# A helical minibinder against Non-histone chromosomal protein 6

The starting design is a 93-residue minibinder that lays its second helix against Non-histone chromosomal protein 6, with its first and third helices adding further contacts.

Target sequence: MPKEKTTRKGAKERVQRRKKDPNAPKRGLSAYMFFANDNRDKVREENPGITFGQVGKMLGDKWKALTETERKPYDAKAAADKKRYEEEKAKYQAQAEEEEESS

Starting binder: SRPRRIRRIVRRIARSARRTIRRARRAIRRGIPGEEPRAREELRDKLGYNLYLDWYIKQNRRKGILSDEIAQEYIDLVEDLIDDMDELLDRLE

In silico complex, binder last:
């Protein structure tokens, strides 16, 4: 049975800044990110000549105007992506423990 | 020229995003009522801005206006900022 080395048994809770590992899984996107990705083209098409700043403001305004029903599909996408992230993170941590064990 | 204009836009928006990130981190640390709602709104605005910029850089790469190397450099920068801001938005929500 492969052993899991937990980081929690003593005083090893020090906060350390680490460089990003390019192989580490990417965090799940927020519901707002899924909304913004889906809607930026519409905002551009509906507003010819719109500037970068105006697109950002309009996306934020449209997000705030959503009803709870309209937000649900984005909340669902964010929840699914968080689940994907947790699964990838678990595999990543298991792989790191295997490398540590064999060295 | 168009590549120089794009570089100025990228630098300007990146600077603005970094300021927003610093303010949001401070708001989380201080925990003062009123600061967190303002930080959430600012993060959403900057996320929208940077998402459009990411798309714009990719379009100019596709059109051949930016070289693949320069476009990838800008994409890496902008997507790192997007990731940082989205993480902070999650912590505030």
């Amino acid at each position: 049975m492969p052993k899991e080395k937990t980081t929690r048994k003593g005083a090893k809770e020090r906060v350390q800044r680490r460089k990003k590992d390019p192989n580490a899984p990417k965090r799940g996107l927020s519901a707002y990110m899924f909304f913004a990705n889906d809607n930026r083209d519409k905002v551009r098409e509906e507003n010819p000549g719109i500037t970068f700043g105006q697109v950002g403001k309009m996306l934020g305004d449209k997000w705030k105007a959503l009803t709870e029903t309209e937000r649900k599909p984005y909340d669902a996408k964010a929840a699914a992506d968080k689940k994907r992230y947790e699964e990838e993170k678990a595999k990543y941590q298991a792989q790191a423990e295997e490398e540590e064990e064999s060295s | 020229s168009r590549p120089r204009r794009i570089r100025r836009i990228v630098r300007r928006i990146a600077r603005s995003a970094r300021r927003t990130i610093r303010r949001a981190r401070r708001a989380i640390r201080r925990g003062i009522p009123g600061e967190e709602p303002r930080a959430r709104e600012e993060l959403r605005d900057k996320l929208g801005y940077n998402l459009y910029l990411d798309w714009y850089i990719k379009q100019n790469r596709r059109k051949g206006i930016l070289s693949d190397e320069i476009a990838q450099e800008y994409i890496d920068l902008v997507e790192d900022l997007i990731d940082d801001m989205d993480e902070l938005l999650d912590r505030l929500e």

Nothing here is measured in a lab: both the structures and the effect of each replacement are computer predictions.

The target's F52 is surrounded by binder I9 and I13 from helix 1 and Y49, Y52, L53 and Y56 from helix 2. A second nonpolar patch, the target's Y32 and M33, meets binder R44, L47, L51, I82 and L89. Binder W55 rests against the target's own R44. Among the polar contacts, binder E41 pairs with target K64, binder D80 pairs with target K20, and binder D86 hydrogen bonds to target S30.

Each variant is compared with the parent sequence, meaning the best design up to that point.

## Around the target's S30, F52 and Y32

With D86K, on helix 3, computed binding goes down. The aspartate hydrogen bonds to both the backbone and the side chain of target S30, a loop residue, while the lysine variant cannot be placed reliably on the target. Lysine is longer and its charged tip cannot accept hydrogen bonds, so it probably cannot hold the loop in the same way.

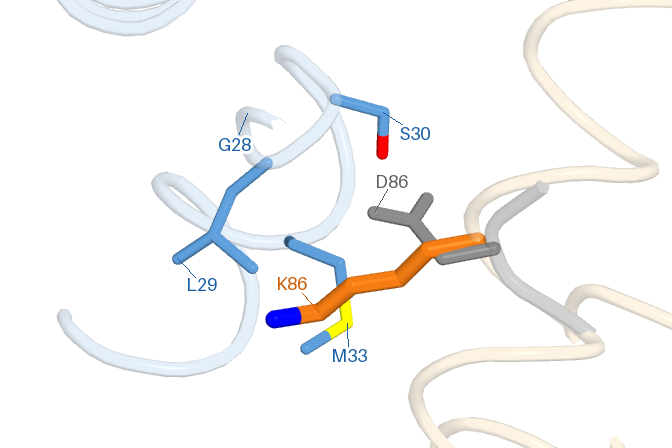
D86K overlaid on the parent's pose, with the old side chain in gray, the new one in orange and target G28, L29, S30 and M33 in blue. These views use one predicted model apiece and draw its polar contacts as dashes; the text counts only contacts that most of the models share.

Y56I, on helix 2, leaves computed binding about where it was. Isoleucine leans on target F52 as the tyrosine does, and binder W55 picks up a contact with target R40. Nonpolar contact seems to be enough here, with or without a ring. Since the variant offers no clear gain, the parent sequence keeps Y56.

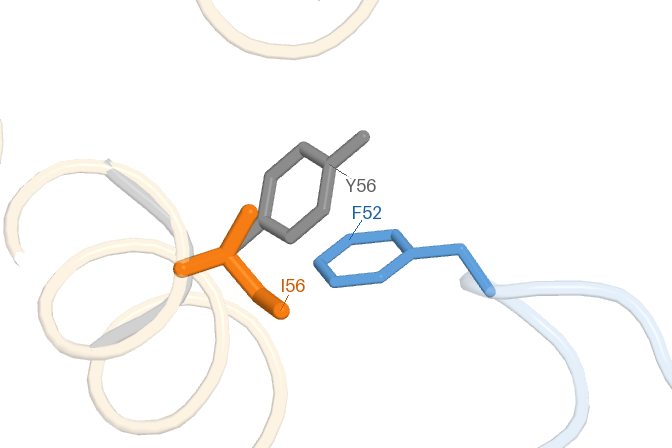
Y56I beside target F52, with the parent binder overlaid on the variant's pose.

The helix 2 variant L47K is expected to be a weaker binder. Leucine covers target Y32 and M33, and with lysine the prediction settles on no dependable arrangement. A likely reason is the cost of pulling a charged group away from water and pressing it against a largely nonpolar surface.

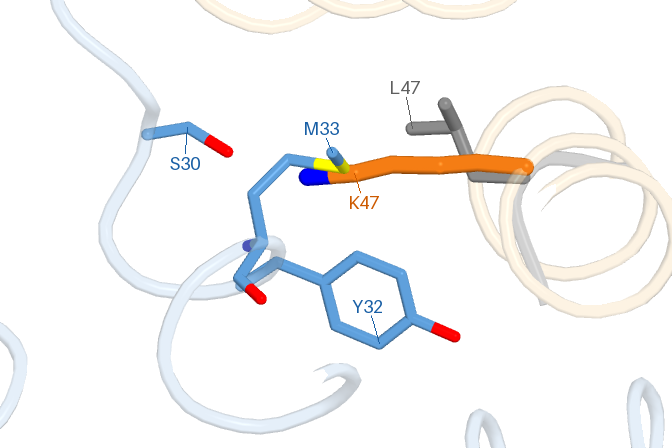
L47K overlaid on the parent's pose, near target S30, Y32 and M33.

## Along the binder's second helix

W55D sends computed binding sharply up. Where tryptophan simply lies against target R44, aspartate forms salt bridges with target R40 and R44, and binder L51 also gains contact with R40. The new carboxylate sits near the like-charged target D41, but attraction to the arginines appears to outweigh that repulsion. W55D joins the parent sequence.

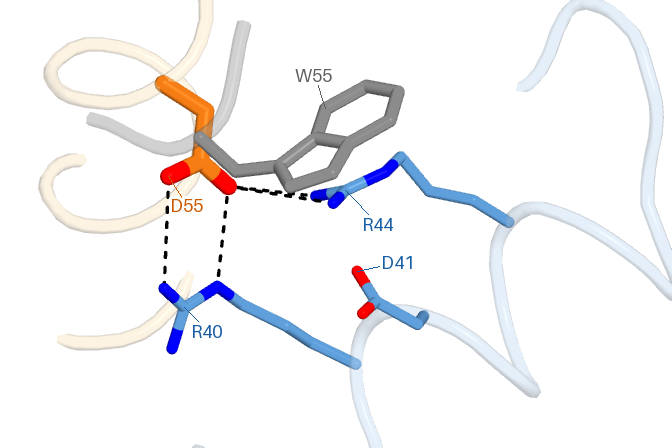
W55D with target R40, D41 and R44.

Computed binding falls steeply with L47E. The leucine's fit against target Y32 and M33 again gives way to a complex that cannot be modelled with confidence. Both a positive and a negative side chain do poorly here, which suggests that the trouble is charge of either sign on a nonpolar patch.

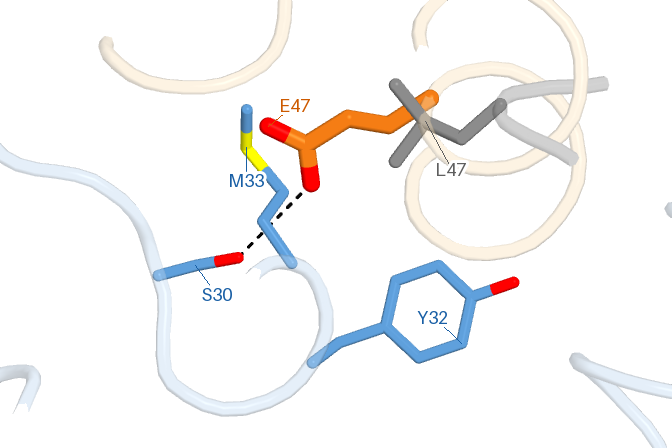
L47E with target S30, Y32 and M33.

D45Y is expected to make a much stronger binder. The aspartate touches only target K57, whereas tyrosine stretches along target G56, K57 and G60 and hydrogen bonds to target D61. Glycines leave a flat, open stretch on a helix, which plausibly suits an aromatic ring, and removing a negative charge near D61 may help too. The parent sequence now carries D45Y/W55D.

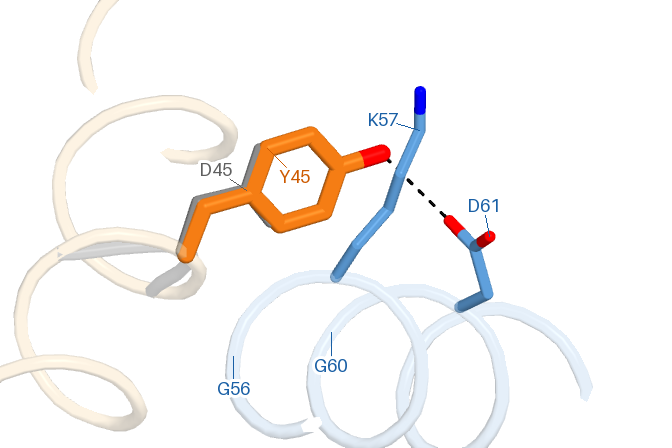
D45Y alongside target G56, K57, G60 and D61.

The binder replacement R44F brings computed binding down. Phenylalanine keeps the arginine's contacts with target Y32 and W63, including the backbone hydrogen bond to Y32. Nearby, binder E41 gains packing against target K64 and is no longer close to the like-charged target D61. None of this looks harmful, so the contacts do not explain the drop.

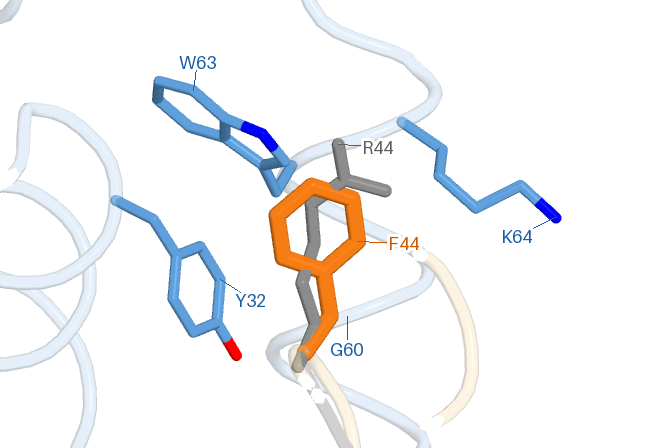
Binder R44F among target Y32, G60, W63 and K64.

L47F gives what is predicted to be a much weaker binder. Phenylalanine is nonpolar, like the leucine that sits on target Y32 and M33, yet no trustworthy bound structure emerges. Taken with the lysine and glutamate variants, this suggests a site that selects for size and shape as well as hydrophobicity.

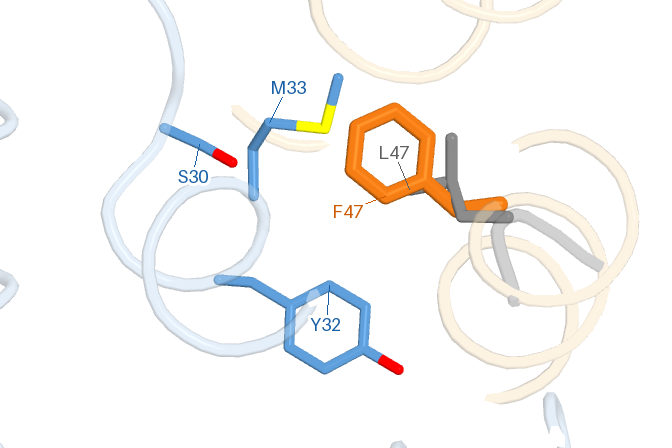
L47F next to target S30, Y32 and M33.

With L51W, computed binding goes down a long way. Leucine touches target M33 and R40. Tryptophan also reaches target A36 and L59, but the binder shifts on the target. Although some new contacts form elsewhere, binder I9 and I13 leave target F52, and binder R44 loses its backbone hydrogen bond to target Y32. The large ring seems to make room for itself at the expense of the overall fit.

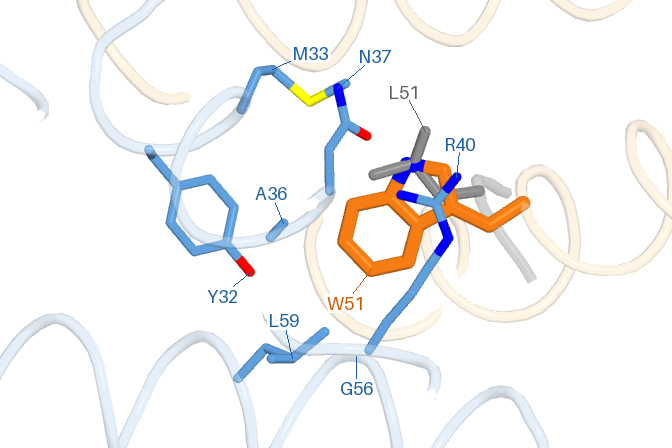
L51W amid target residues including M33, A36, R40 and L59.

## Aspartates on the third helix

D80W makes little difference to computed binding. The aspartate's salt bridge to target K20 disappears, and tryptophan only grazes target R18 and K20. That bridge apparently contributes little, as is common for charge pairs exposed to water. The parent sequence stays as it is.

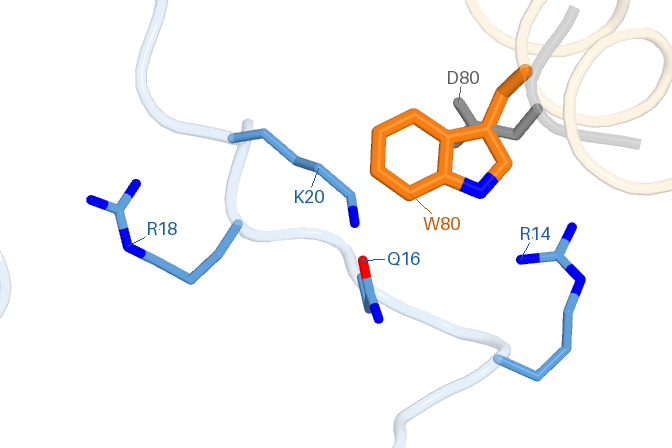
D80W near target R14, Q16, R18 and K20.

For D90Y, the prediction is a weaker binder. Aspartate rests against target S30, while tyrosine meets target K82 instead, and binder Y52 loses touch with target T51. The new contact may be a poor trade for those two loop residues.

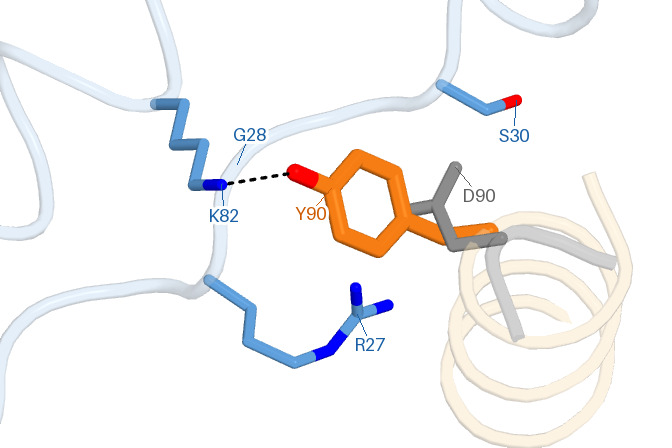
D90Y with target R27, G28, S30 and K82.

## The target's F52 patch and S30 loop

Back on helix 2, L53W lowers computed binding greatly. Tryptophan still touches target F52, as leucine does, but binder I9 and I13 lose their hold on that ring, and binder Y45 comes away from target G60. The added bulk may disturb how the binder sits along this target helix.

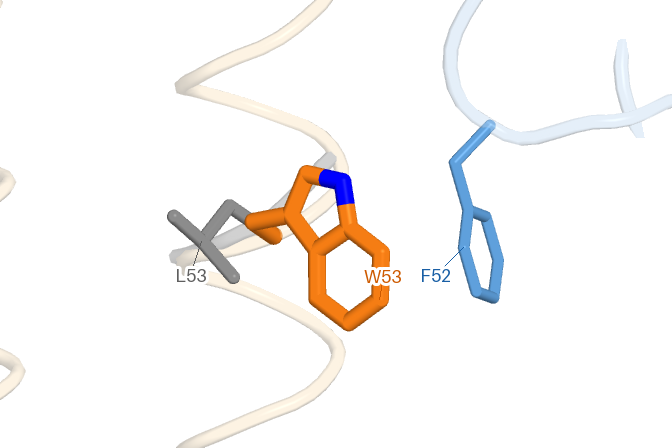
L53W beside target F52.

L53F, at the same position, leaves computed binding roughly level and is not carried forward. Phenylalanine keeps the contact with target F52, and binder D83 gains a salt bridge to target R18. Binder I9 and I13 separate from F52 here too, so their departure alone cannot account for the tryptophan result. The position may simply have room for a single ring and too little for a fused pair.

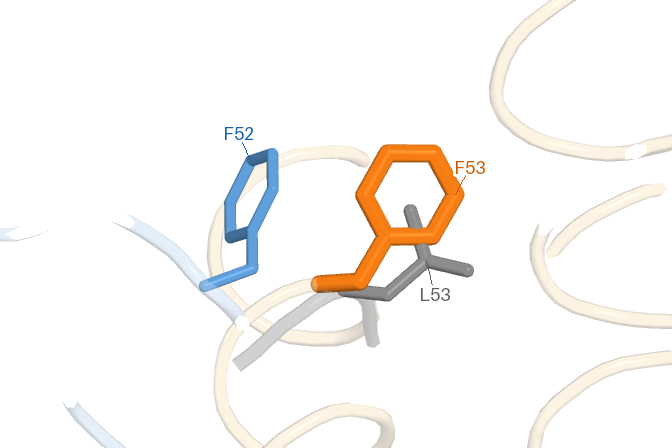
L53F beside target F52.

A far weaker binder is expected from D86Y on helix 3. In the parent sequence, the aspartate hydrogen bonds to target S30 and nestles against S30 and M33. With tyrosine, the binder's placement becomes uncertain. As with lysine, the likely problem is that a long side chain cannot reproduce the close polar fit of a short carboxylate.

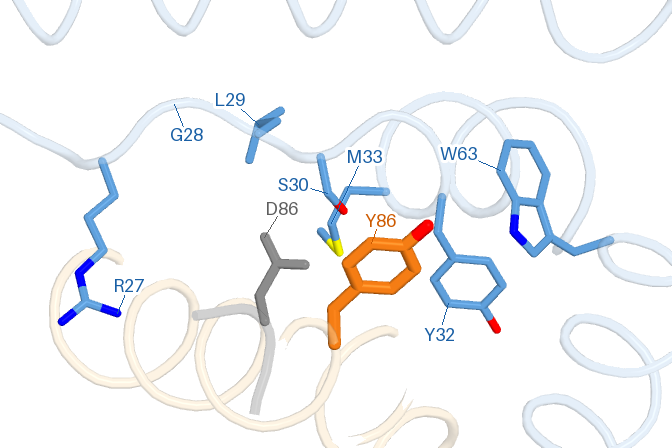
D86Y with target residues including R27, S30, Y32, M33 and W63.

## Facing the target helix from F52 to K64

G48Y, on helix 2, drives computed binding far down. The glycine lies just within reach of target V55, G56 and L59, and the tyrosine variant has no convincing bound arrangement. Sparse contacts can look like an empty pocket, but here the absence of a side chain probably lets the two helices approach closely.

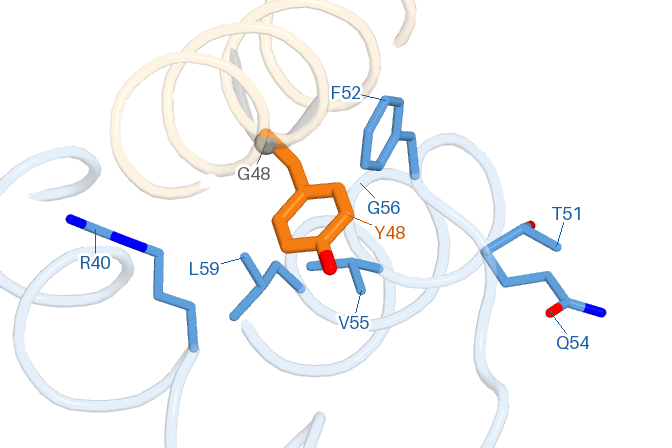
G48Y overlaid on the parent's pose, near target residues including F52, V55, G56 and L59.

With Y49E, computed binding goes up. Glutamate lies against target F52 and G53, as the tyrosine does, and binder Y45 adds packing against target D61. The contacts change too little to give a firm reason, though an extra negative charge may suit a target so rich in lysine and arginine. The parent sequence becomes D45Y/Y49E/W55D.

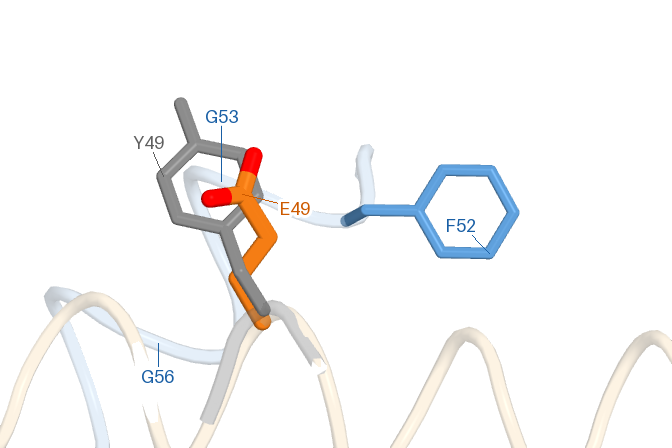
Y49E with target F52, G53 and G56.

Computed binding holds about steady with the binder replacement R44L. Leucine retains the backbone hydrogen bond to target Y32 and the contacts with Y32 and W63. It also touches target K64, to which binder Y45 gains a hydrogen bond. The positive charge therefore seems dispensable, and phenylalanine's poorer showing in an earlier parent may reflect its shape. The parent sequence keeps arginine.

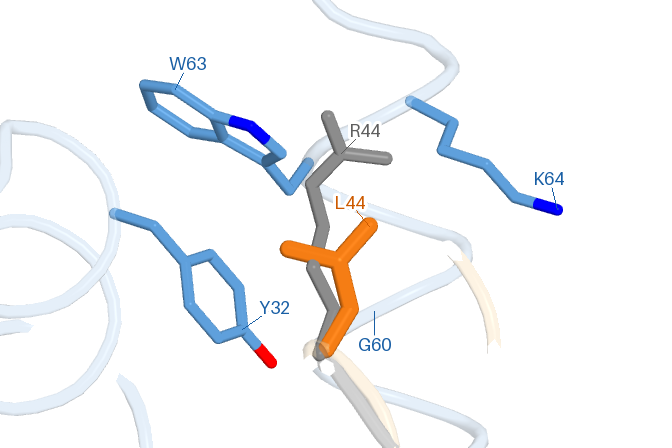
Binder R44L among target Y32, G60, W63 and K64.

## Beside the target's R27

D83Y, on helix 3, is expected to bind about as well as the parent sequence. Aspartate only brushes target R27, whereas tyrosine settles against it, and binder D80 gains a salt bridge to target R18. These added contacts bring no clear predicted benefit, and D83 stays.

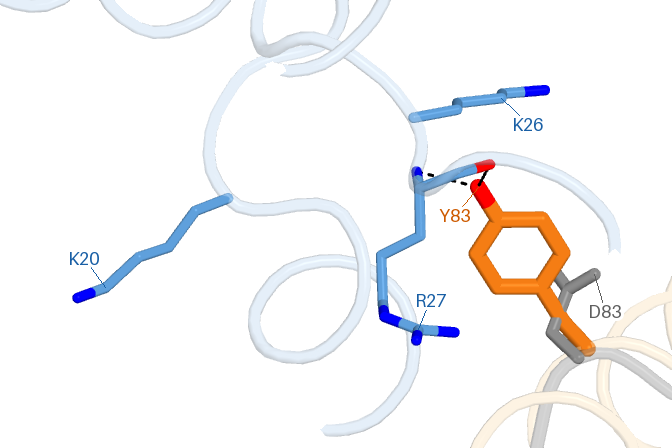
D83Y near target K20, K26 and R27.

## The whole interface

The best design in the series is D45Y/Y49E/W55D, which is expected to be a much stronger binder than the starting design. All three replacements lie on helix 2, and the interface is predicted with confidence.

Final binder: SRPRRIRRIVRRIARSARRTIRRARRAIRRGIPGEEPRAREELRYKLGENLYLDDYIKQNRRKGILSDEIAQEYIDLVEDLIDDMDELLDRLE

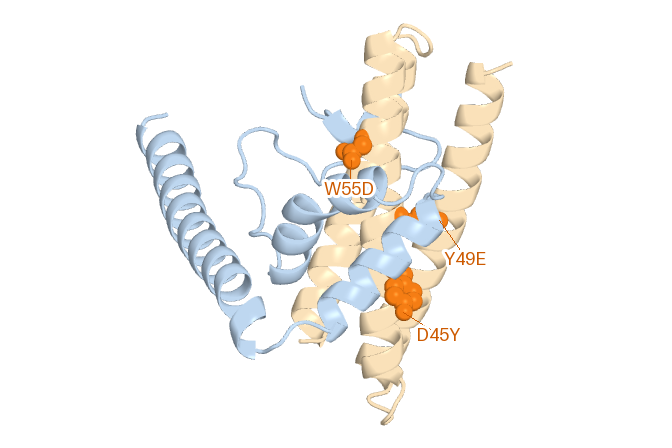
The final complex, with the target in pale blue, the binder in pale orange and the D45Y/Y49E/W55D side chains as orange spheres.

## What this target wants from a binder

The predictions favor a closely fitted helix 2 with modest side chains at its center. That means leucine at binder position 47 against target Y32 and M33, glycine at 48, and leucine at 51 against target M33 and R40. Around target F52 there is more freedom: binder position 53 accepts leucine or phenylalanine, and 56 accepts tyrosine or isoleucine.

The predicted gains come from matching the surface around that center. Aspartate at binder position 55 pairs with target R40 and R44, tyrosine at 45 covers target G56 and G60 while bonding to D61, and glutamate does better than tyrosine at 49. On helix 3, the predictions favor keeping aspartate at 86 and 90, beside target S30, whereas binder positions 80 and 83 each tolerate the aromatic residue tried.

The replacements to avoid, on these predictions, are a charge at binder position 47, a long side chain at 86, phenylalanine at 44 or 47, tyrosine at 48 or 90, and tryptophan at 51 or 53. An added ring appears to pay where the target offers an open surface, and to cost where the two proteins already fit closely.